Q: What surface does the binder cover? The target is a bacterial transposase, and the binder is a 78-residue minibinder.

Target: MTEARQKLDIPFNSDTEIMEMVEQFEQCRWPYERWTHRAHLGVAATYLQRFPFDLALQRVRHHIQQYNQKCGDPNGYHETVTILFMCKARSYLQGQTPGTPLTAAVDSLTQECNKQWLLRYYTAERLWSSEAKHSWLEPDLQMLDF

Starting binder: NDDEFEAMLEVLRQMLNSGLTPEQRRIVRKLYRRVLRLKVRNWFRNYGFIEEDDEEEFEEILEEFERRVERLRRRRRQ

Co-folded model of the target and the binder:
């Protein structure tokens, strides 16, 4: 877990490519080098299109933990960050023009949901506490505005 | 690696809850913040945030937000 493995942020070229990634991720066959922030958002956005929020979250939680155990960082799952990104993704998808490709949403979310964006709402102490990792913890800097 | 950072943070939290002098407490707080920055950096890397000059930019972002947090803490104590 301490080995620095380089990851590659490669945009998805089509909604079909996102669906193929989600399938391979669910089968724990998606390559770790492409298990990026973009890929996380691709999975989240796909599930939010298919399922109500609570069910989408349950599926994201389950599959990220399963993938992490087999292919990734076994203790990498983070509940508050996951919910935060999914809330943002839901808000973004609800505001889109119908028929907009999912790739456009994933690209925009990847750029907007950056490190600086996270730290707009949470101090590092709060967000990387044990409490925030294992359960939803409310922001300490700014209320969610999405 | 994450387990190592968390173990270090737990030790430092216990020290901060002990009878430290003001100078010792300041030193321990600085070390705590540094370990936390390493833990956060490691998490971002494993999660897959990939940006050029990532480490330098990341440190600048954390420093900016730490300054903002100190400002908020001063206001709340007043």
């Amino acid at each position: 877990m301490t080995e620095a493995r380089q990851k590659l942020d490669i945009p998805f070229n089509s909604d079909t490519e996102i669906m193929e990634m989600v399938e391979q991720f669910e089968q724990c066959r998606w390559p770790y080098e492409r298990w990026t922030h973009r890929a996380h958002l691709g999975v989240a956005a796909t599930y939010l299109q298919r399922f109500p929020f609570d069910l989408a979250l349950q599926r994201v939680r389950h599959h990220i933990q399963q993938y992490n155990q087999k292919c990734g960082d076994p203790n990498g799952y983070h509940e508050t960050v996951t919910i935060l990104f999914m809330c943002k993704a839901r808000s973004y998808l609800q505001g889109q023009t119908p028929g907009t490709p999912l790739t456009a949403a994933v690209d925009s979310l990847t750029q907007e949901c950056n490190k600086q964006w996270l730290l707009r709402y949470y101090t590092a102490e709060r967000l990387w506490s044990s409490e925030a990792k294992h359960s939803w913890l409310e922001p300490d800097l700014q209320m969610l505005d999405f | 690696n994450d387990d190592e950072f968390e173990a270090m943070l737990e030790v430092l939290r216990q020290m901060l809850n002990s009878g430290l002098t003001p100078e010792q407490r300041r030193i321990v707080r600085k070390l705590y913040r540094r370990v936390l920055r390493l833990k956060v950096r490691n998490w971002f890397r494993n999660y897959g945030f990939i940006e050029e000059d990532d480490e330098e930019e990341f440190e600048e972002i954390l420093e900016e937000f730490e300054r903002r947090v100190e400002r908020l803490r001063r206001r709340r104590r007043q």

A: The binder's second helix and the following loop cover a patch including the target's H37, H40, F85, K115 and W128. Its third helix follows the target from Q116 to E125. All structures and outcomes here are computed, with no laboratory measurement behind them.

Q: Each variant changes the template, the best binder so far. What does F44→E + F58→Y do?

A: Predicted affinity holds about level, so the template stays. E44 trades packing on the target's L118 and W128 for a salt bridge with K115, which may compensate, though the pose also shifts. Y58 makes no steady contact.

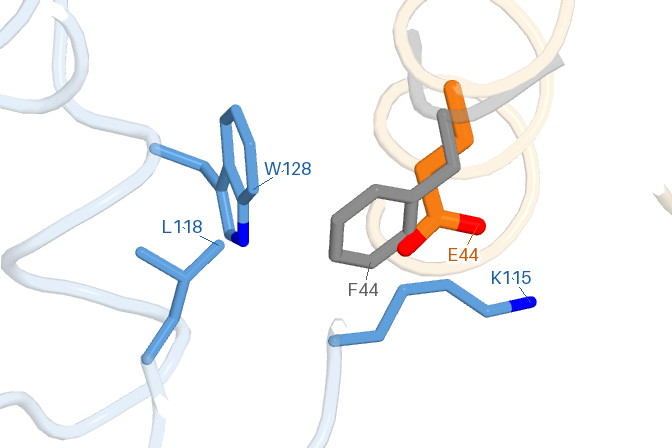
F44→E near the target's K115, L118 and W128, with the old side chain gray, the new orange and target residues blue. In every panel, a dashed line is a polar contact in that particular model; the text follows the consensus of the predictions, so the two can differ.

Q: And F44→L + Y47→H?

A: Predicted affinity falls sharply. The model cannot place this binder confidently, so the loss is hard to trace. Both original rings lie against the target, Y47 on its H37, H40 and F85.

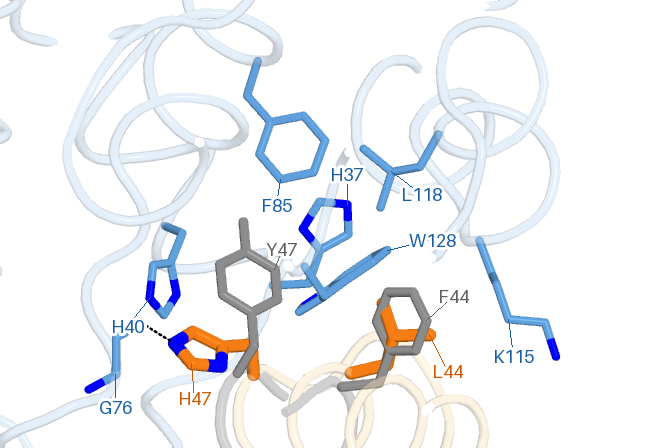
F44→L + Y47→H near the target's H37, H40, F85 and W128.

Q: What about D53→E + F65→N?

A: Predicted affinity rises, and this becomes the template. The longer E53 reaches the target's K115 for a salt bridge. Where F65 packed on L119 and R120, N65 hydrogen-bonds to the target backbone at L119, Y122 and A124. Either change could be responsible.

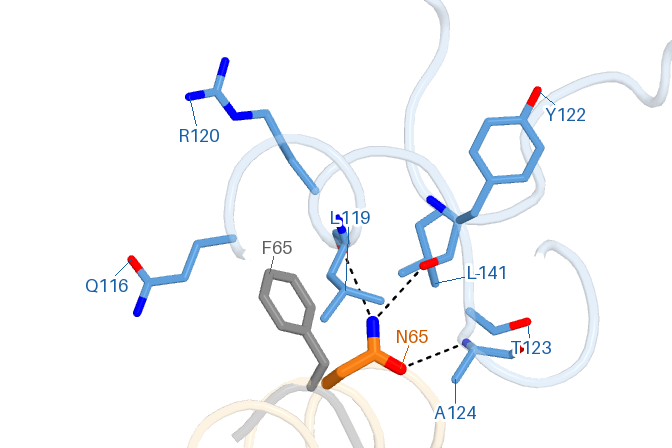
F65→N near the target's L119, Y122 and A124.

Q: L62→M + R68→K?

A: By the model, this is more likely to bind, and both changes carry forward. The contacts hardly explain it: M62 only grazes the target, while K68 stays on its L141 but loses arginine's bond to the R120 backbone.

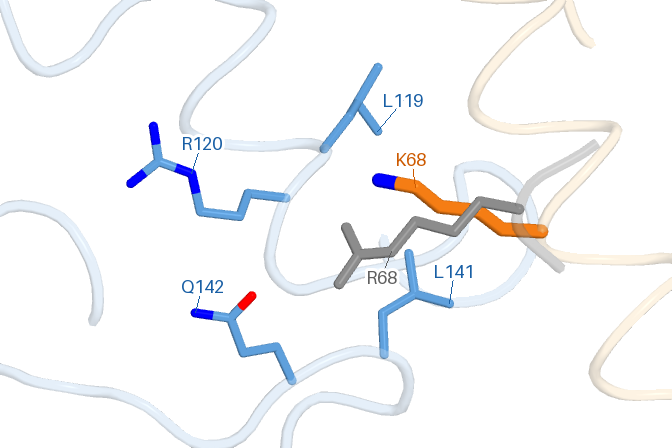
R68→K near the target's R120 and L141.

Q: How does L36→Y + N65→Q fare?

A: Predicted affinity drops steeply. Y36 gains backbone bonds to the target's A124 and E125, but Q65 keeps only asparagine's bond to Y122. The longer amide may fit poorly, or the tyrosine may crowd the site.

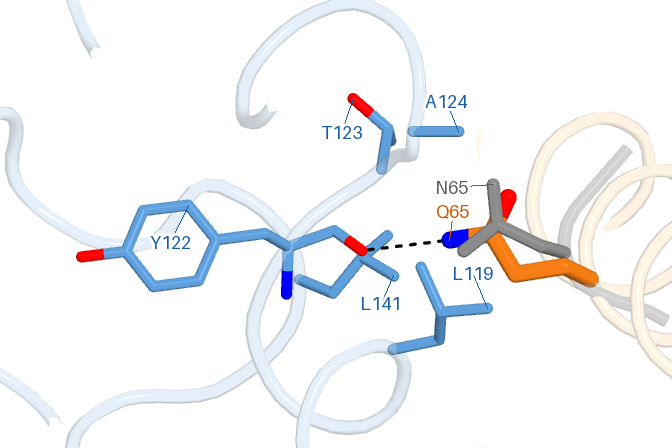
N65→Q near the target's L119, Y122 and A124.

Q: V40→M + L72→R?

A: The model makes binding less likely. M40 reaches beyond the target's W128 to L119 and A124, and R72 swaps packing on L141 for a salt bridge with D140. The binder's N65 stops packing on L119, perhaps crowded by methionine.

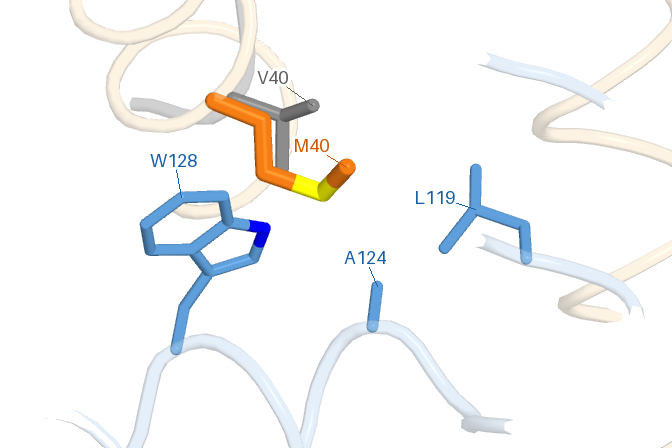
V40→M near the target's L119, A124 and W128.

Q: What happens with K39→R + F49→R?

A: Predicted affinity falls. R49 abandons the target's H37, N114, K115 and L118 for K7. R39 bonds to the W128 backbone but sits near the target's positive K133. Lost packing and repulsion are both plausible costs.

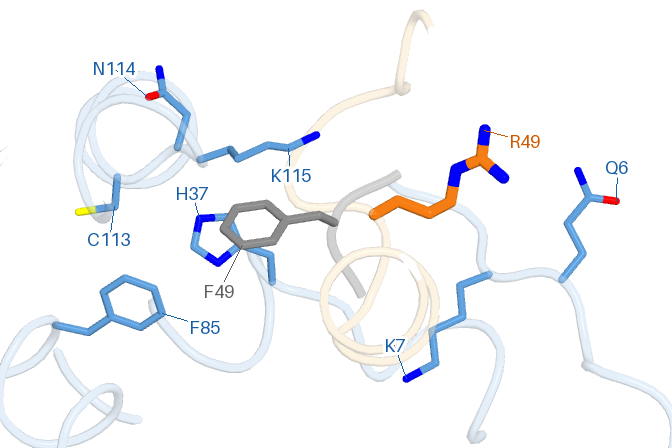
F49→R near the target's K7, H37, N114 and K115.

Q: Y32→Q + M62→K?

A: This variant is less likely to bind, by the model. Q32 loses tyrosine's packing and hydrogen bond with the target's E125. K62 packs on A124, bringing charge to a nonpolar spot that may not suit it.

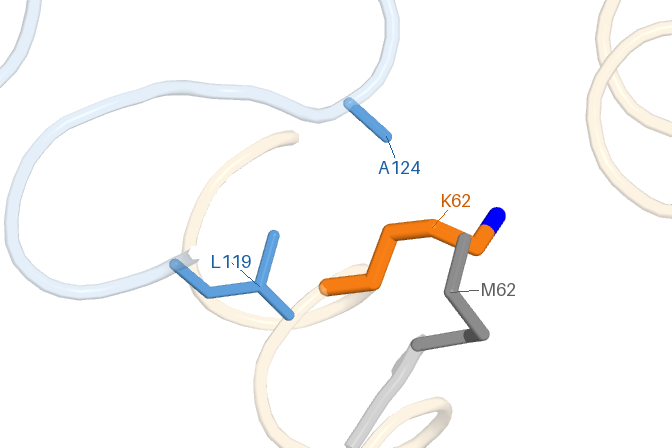
M62→K near the target's L119 and A124.

Q: And E51→G + E57→R?

A: Predicted affinity barely moves, and neither change is kept. Both glutamates only brush the target, and R57's new hydrogen bond to its Q116 brings no evident benefit.

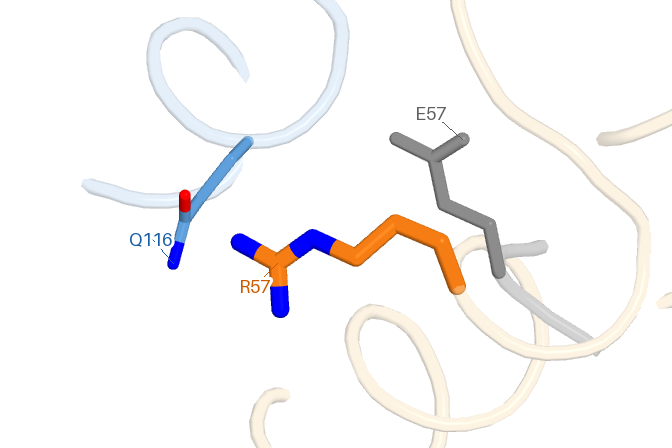
E57→R near the target's Q116.

Q: What does Y32→F + K68→R do?

A: The model sees little difference, so the template stands. F32 still packs on the target's E125 without the hydrogen bond, suggesting that the hydroxyl is dispensable. R68 regains the bond to the target's R120 backbone.

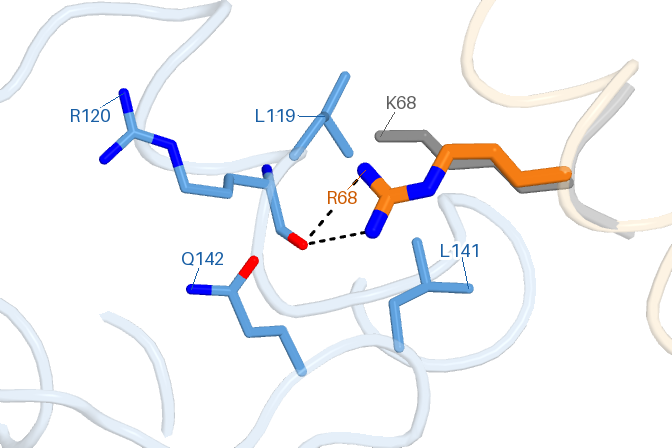
K68→R near the target's R120 and L141.

Q: Y32→D + G48→S?

A: Binding becomes less likely in the model. D32 loses contact with the target's E125, which could repel it. S48 bonds to the target's K7 but gives up glycine's backbone bond with H37.

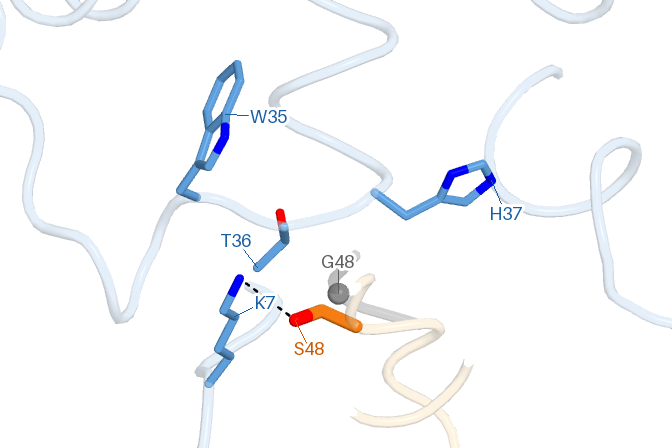
G48→S near the target's K7, T36 and H37.

Q: How about Y47→L + E51→Q?

A: Predicted affinity declines. L47 keeps the target's H40 and bonds to H37 through the backbone, but no longer reaches F85. Position 51 barely meets the target either way, so the missing ring is the likelier cause.

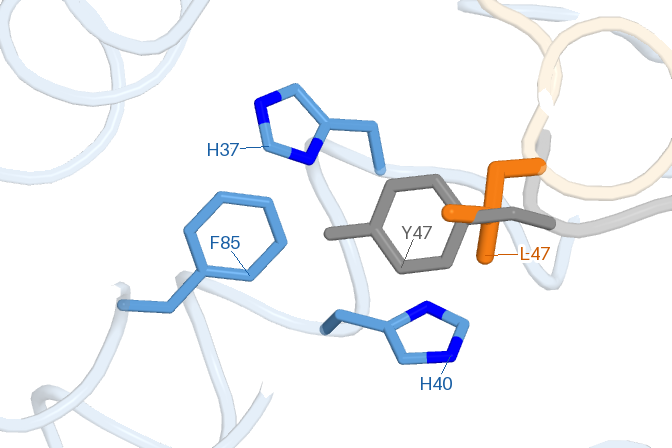
Y47→L near the target's H37, H40 and F85.

Q: F44→Q + Y47→V?

A: By the model, this is far less likely to bind. Q44 leaves the target's W128 and merely skims K115, while V47 loses F85 and hardly reaches the histidines. Both rings give way to side chains that appear to leave gaps.

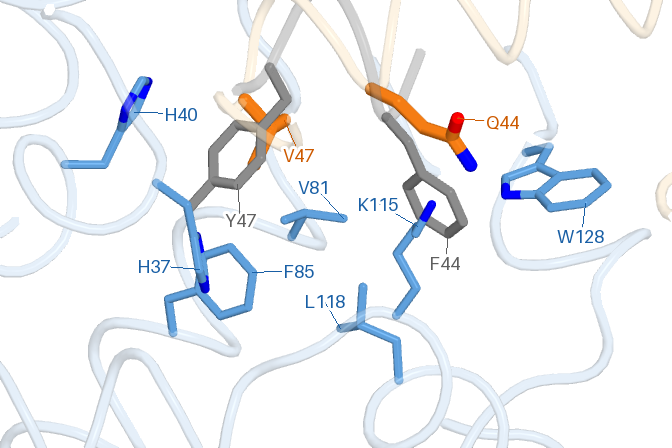
F44→Q + Y47→V near the target's H37, H40, F85, K115 and W128.

Q: G48→S + N65→S?

A: Predicted affinity goes down. S48 again lacks the backbone bond with the target's H37, and S65 seems too short for asparagine's bonds to L119, Y122 and A124.

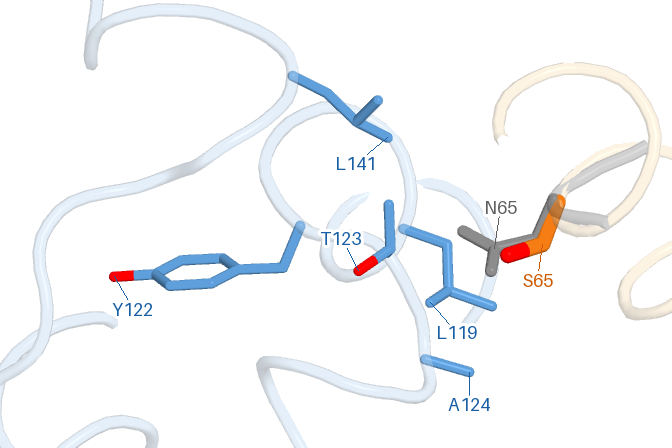
N65→S near the target's L119, Y122 and A124.

Q: What about N46→F + F49→P?

A: The model rates binding as less likely. F46 keeps its backbone bond to the target's K7 and packs on A4 instead of D73. P49 sheds nearly all of phenylalanine's packing, and the binder's Y47 loses H37 and F85, so proline may distort the loop.

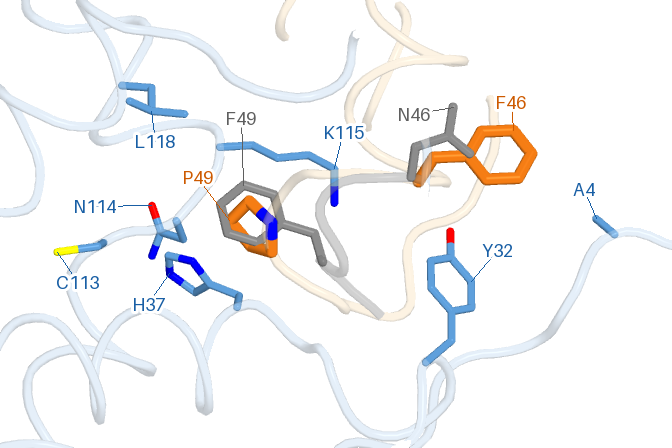
N46→F + F49→P near the target's A4, H37, N114 and K115.

Q: F44→W + M62→I?

A: Predicted affinity plunges. W44 packs on the target's K115 and W128 just as phenylalanine does, and I62 settles on A124. The contacts offer no clear reason for so large a loss.

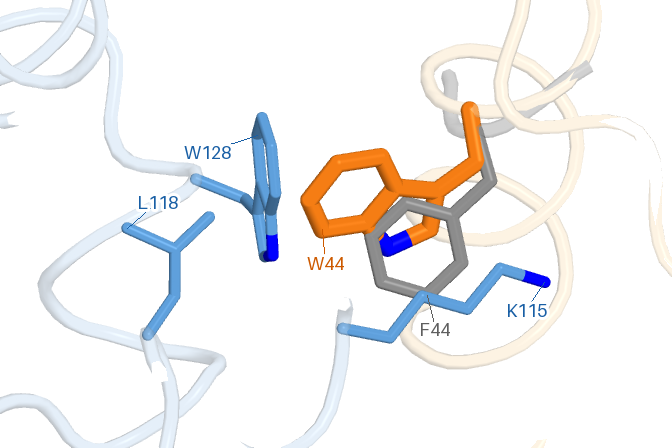
F44→W near the target's K115, L118 and W128.

Q: And I61→L + V69→G?

A: Predicted affinity rises, making this the template. L61 packs on the target's K115 and L119 as well as Q116. G69 nearly lets go of T123, while the binder's R73 regains a salt bridge with E125 that it had at the start. The third helix may seat better, through either change.

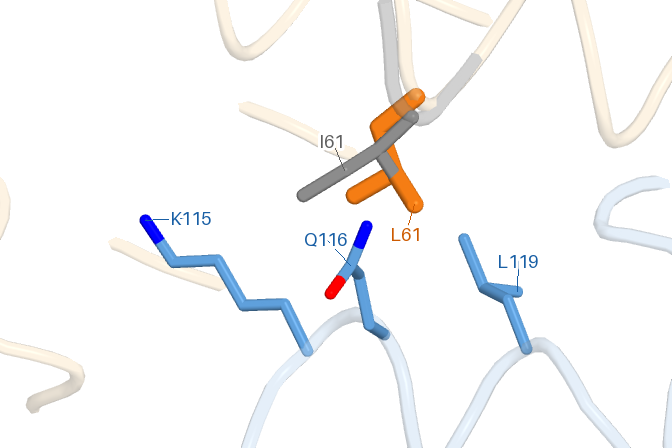
I61→L near the target's K115, Q116 and L119.

Q: D3→E + K39→Y?

A: Predicted affinity is about the same, and the template stays. Y39 lies on the target's W128 as lysine does, and E3 only brushes its N75.

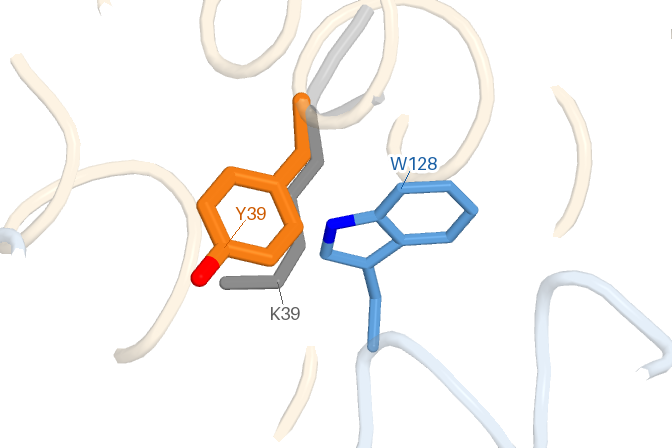
K39→Y beside the target's W128.

Q: K30→R + K39→Y?

A: Again predicted affinity is essentially unchanged, and nothing is adopted. Position 30 has no steady contact before or after, and Y39 repeats its packing on the target's W128.

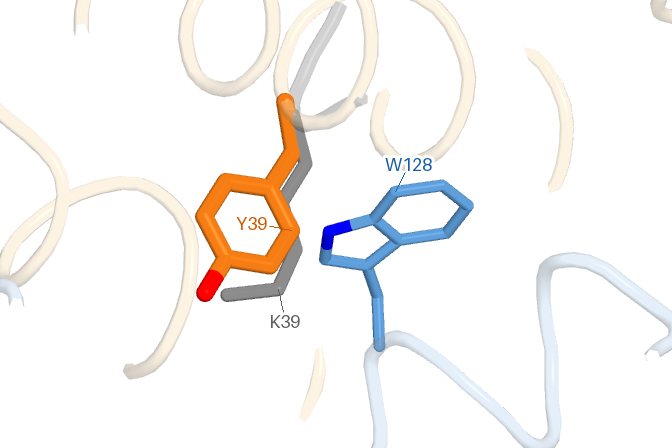
K39→Y and the target's W128.

Q: Which design is best overall?

A: The one carrying D53→E + I61→L + L62→M + F65→N + R68→K + V69→G. Its modelled interface is confident, and its predicted affinity is far above the start's.

Final binder: NDDEFEAMLEVLRQMLNSGLTPEQRRIVRKLYRRVLRLKVRNWFRNYGFIEEEDEEEFEELMEENERKGERLRRRRRQ

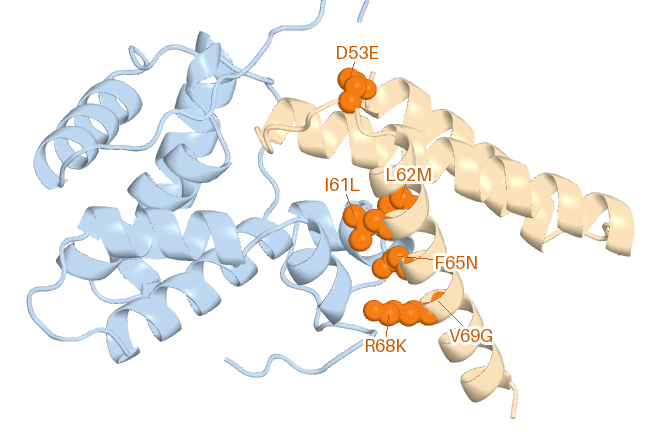
The final complex, with the target pale blue, the binder pale orange and side chains that differ from the start as orange spheres.

Q: What does this target want from a binder?

A: The predictions favor an aromatic core: binder Y47 on the target's H37, H40 and F85, F49 on H37, N114 and K115, and W43 on H78, V81 and W128. Between Y47 and F49, glycine keeps a backbone bond with H37. Binder L36 and V40 add compact nonpolar packing, with a tyrosine or phenylalanine at 32 against the target's E125. Phenylalanine suits 44, although one variant tolerates glutamate there.

Along the third helix, they favor leucine at 61 on the target's K115, Q116 and L119, and asparagine at 65 to meet the target backbone. Position 39 accepts lysine or tyrosine.

They disfavor smaller side chains at 47, serine at 48, arginine or proline at 49, glutamine or aspartate at 32, glutamine or serine at 65, and extra bulk at 36, 40 or 44. Every variant pairs changes, so each single-position preference remains an inference.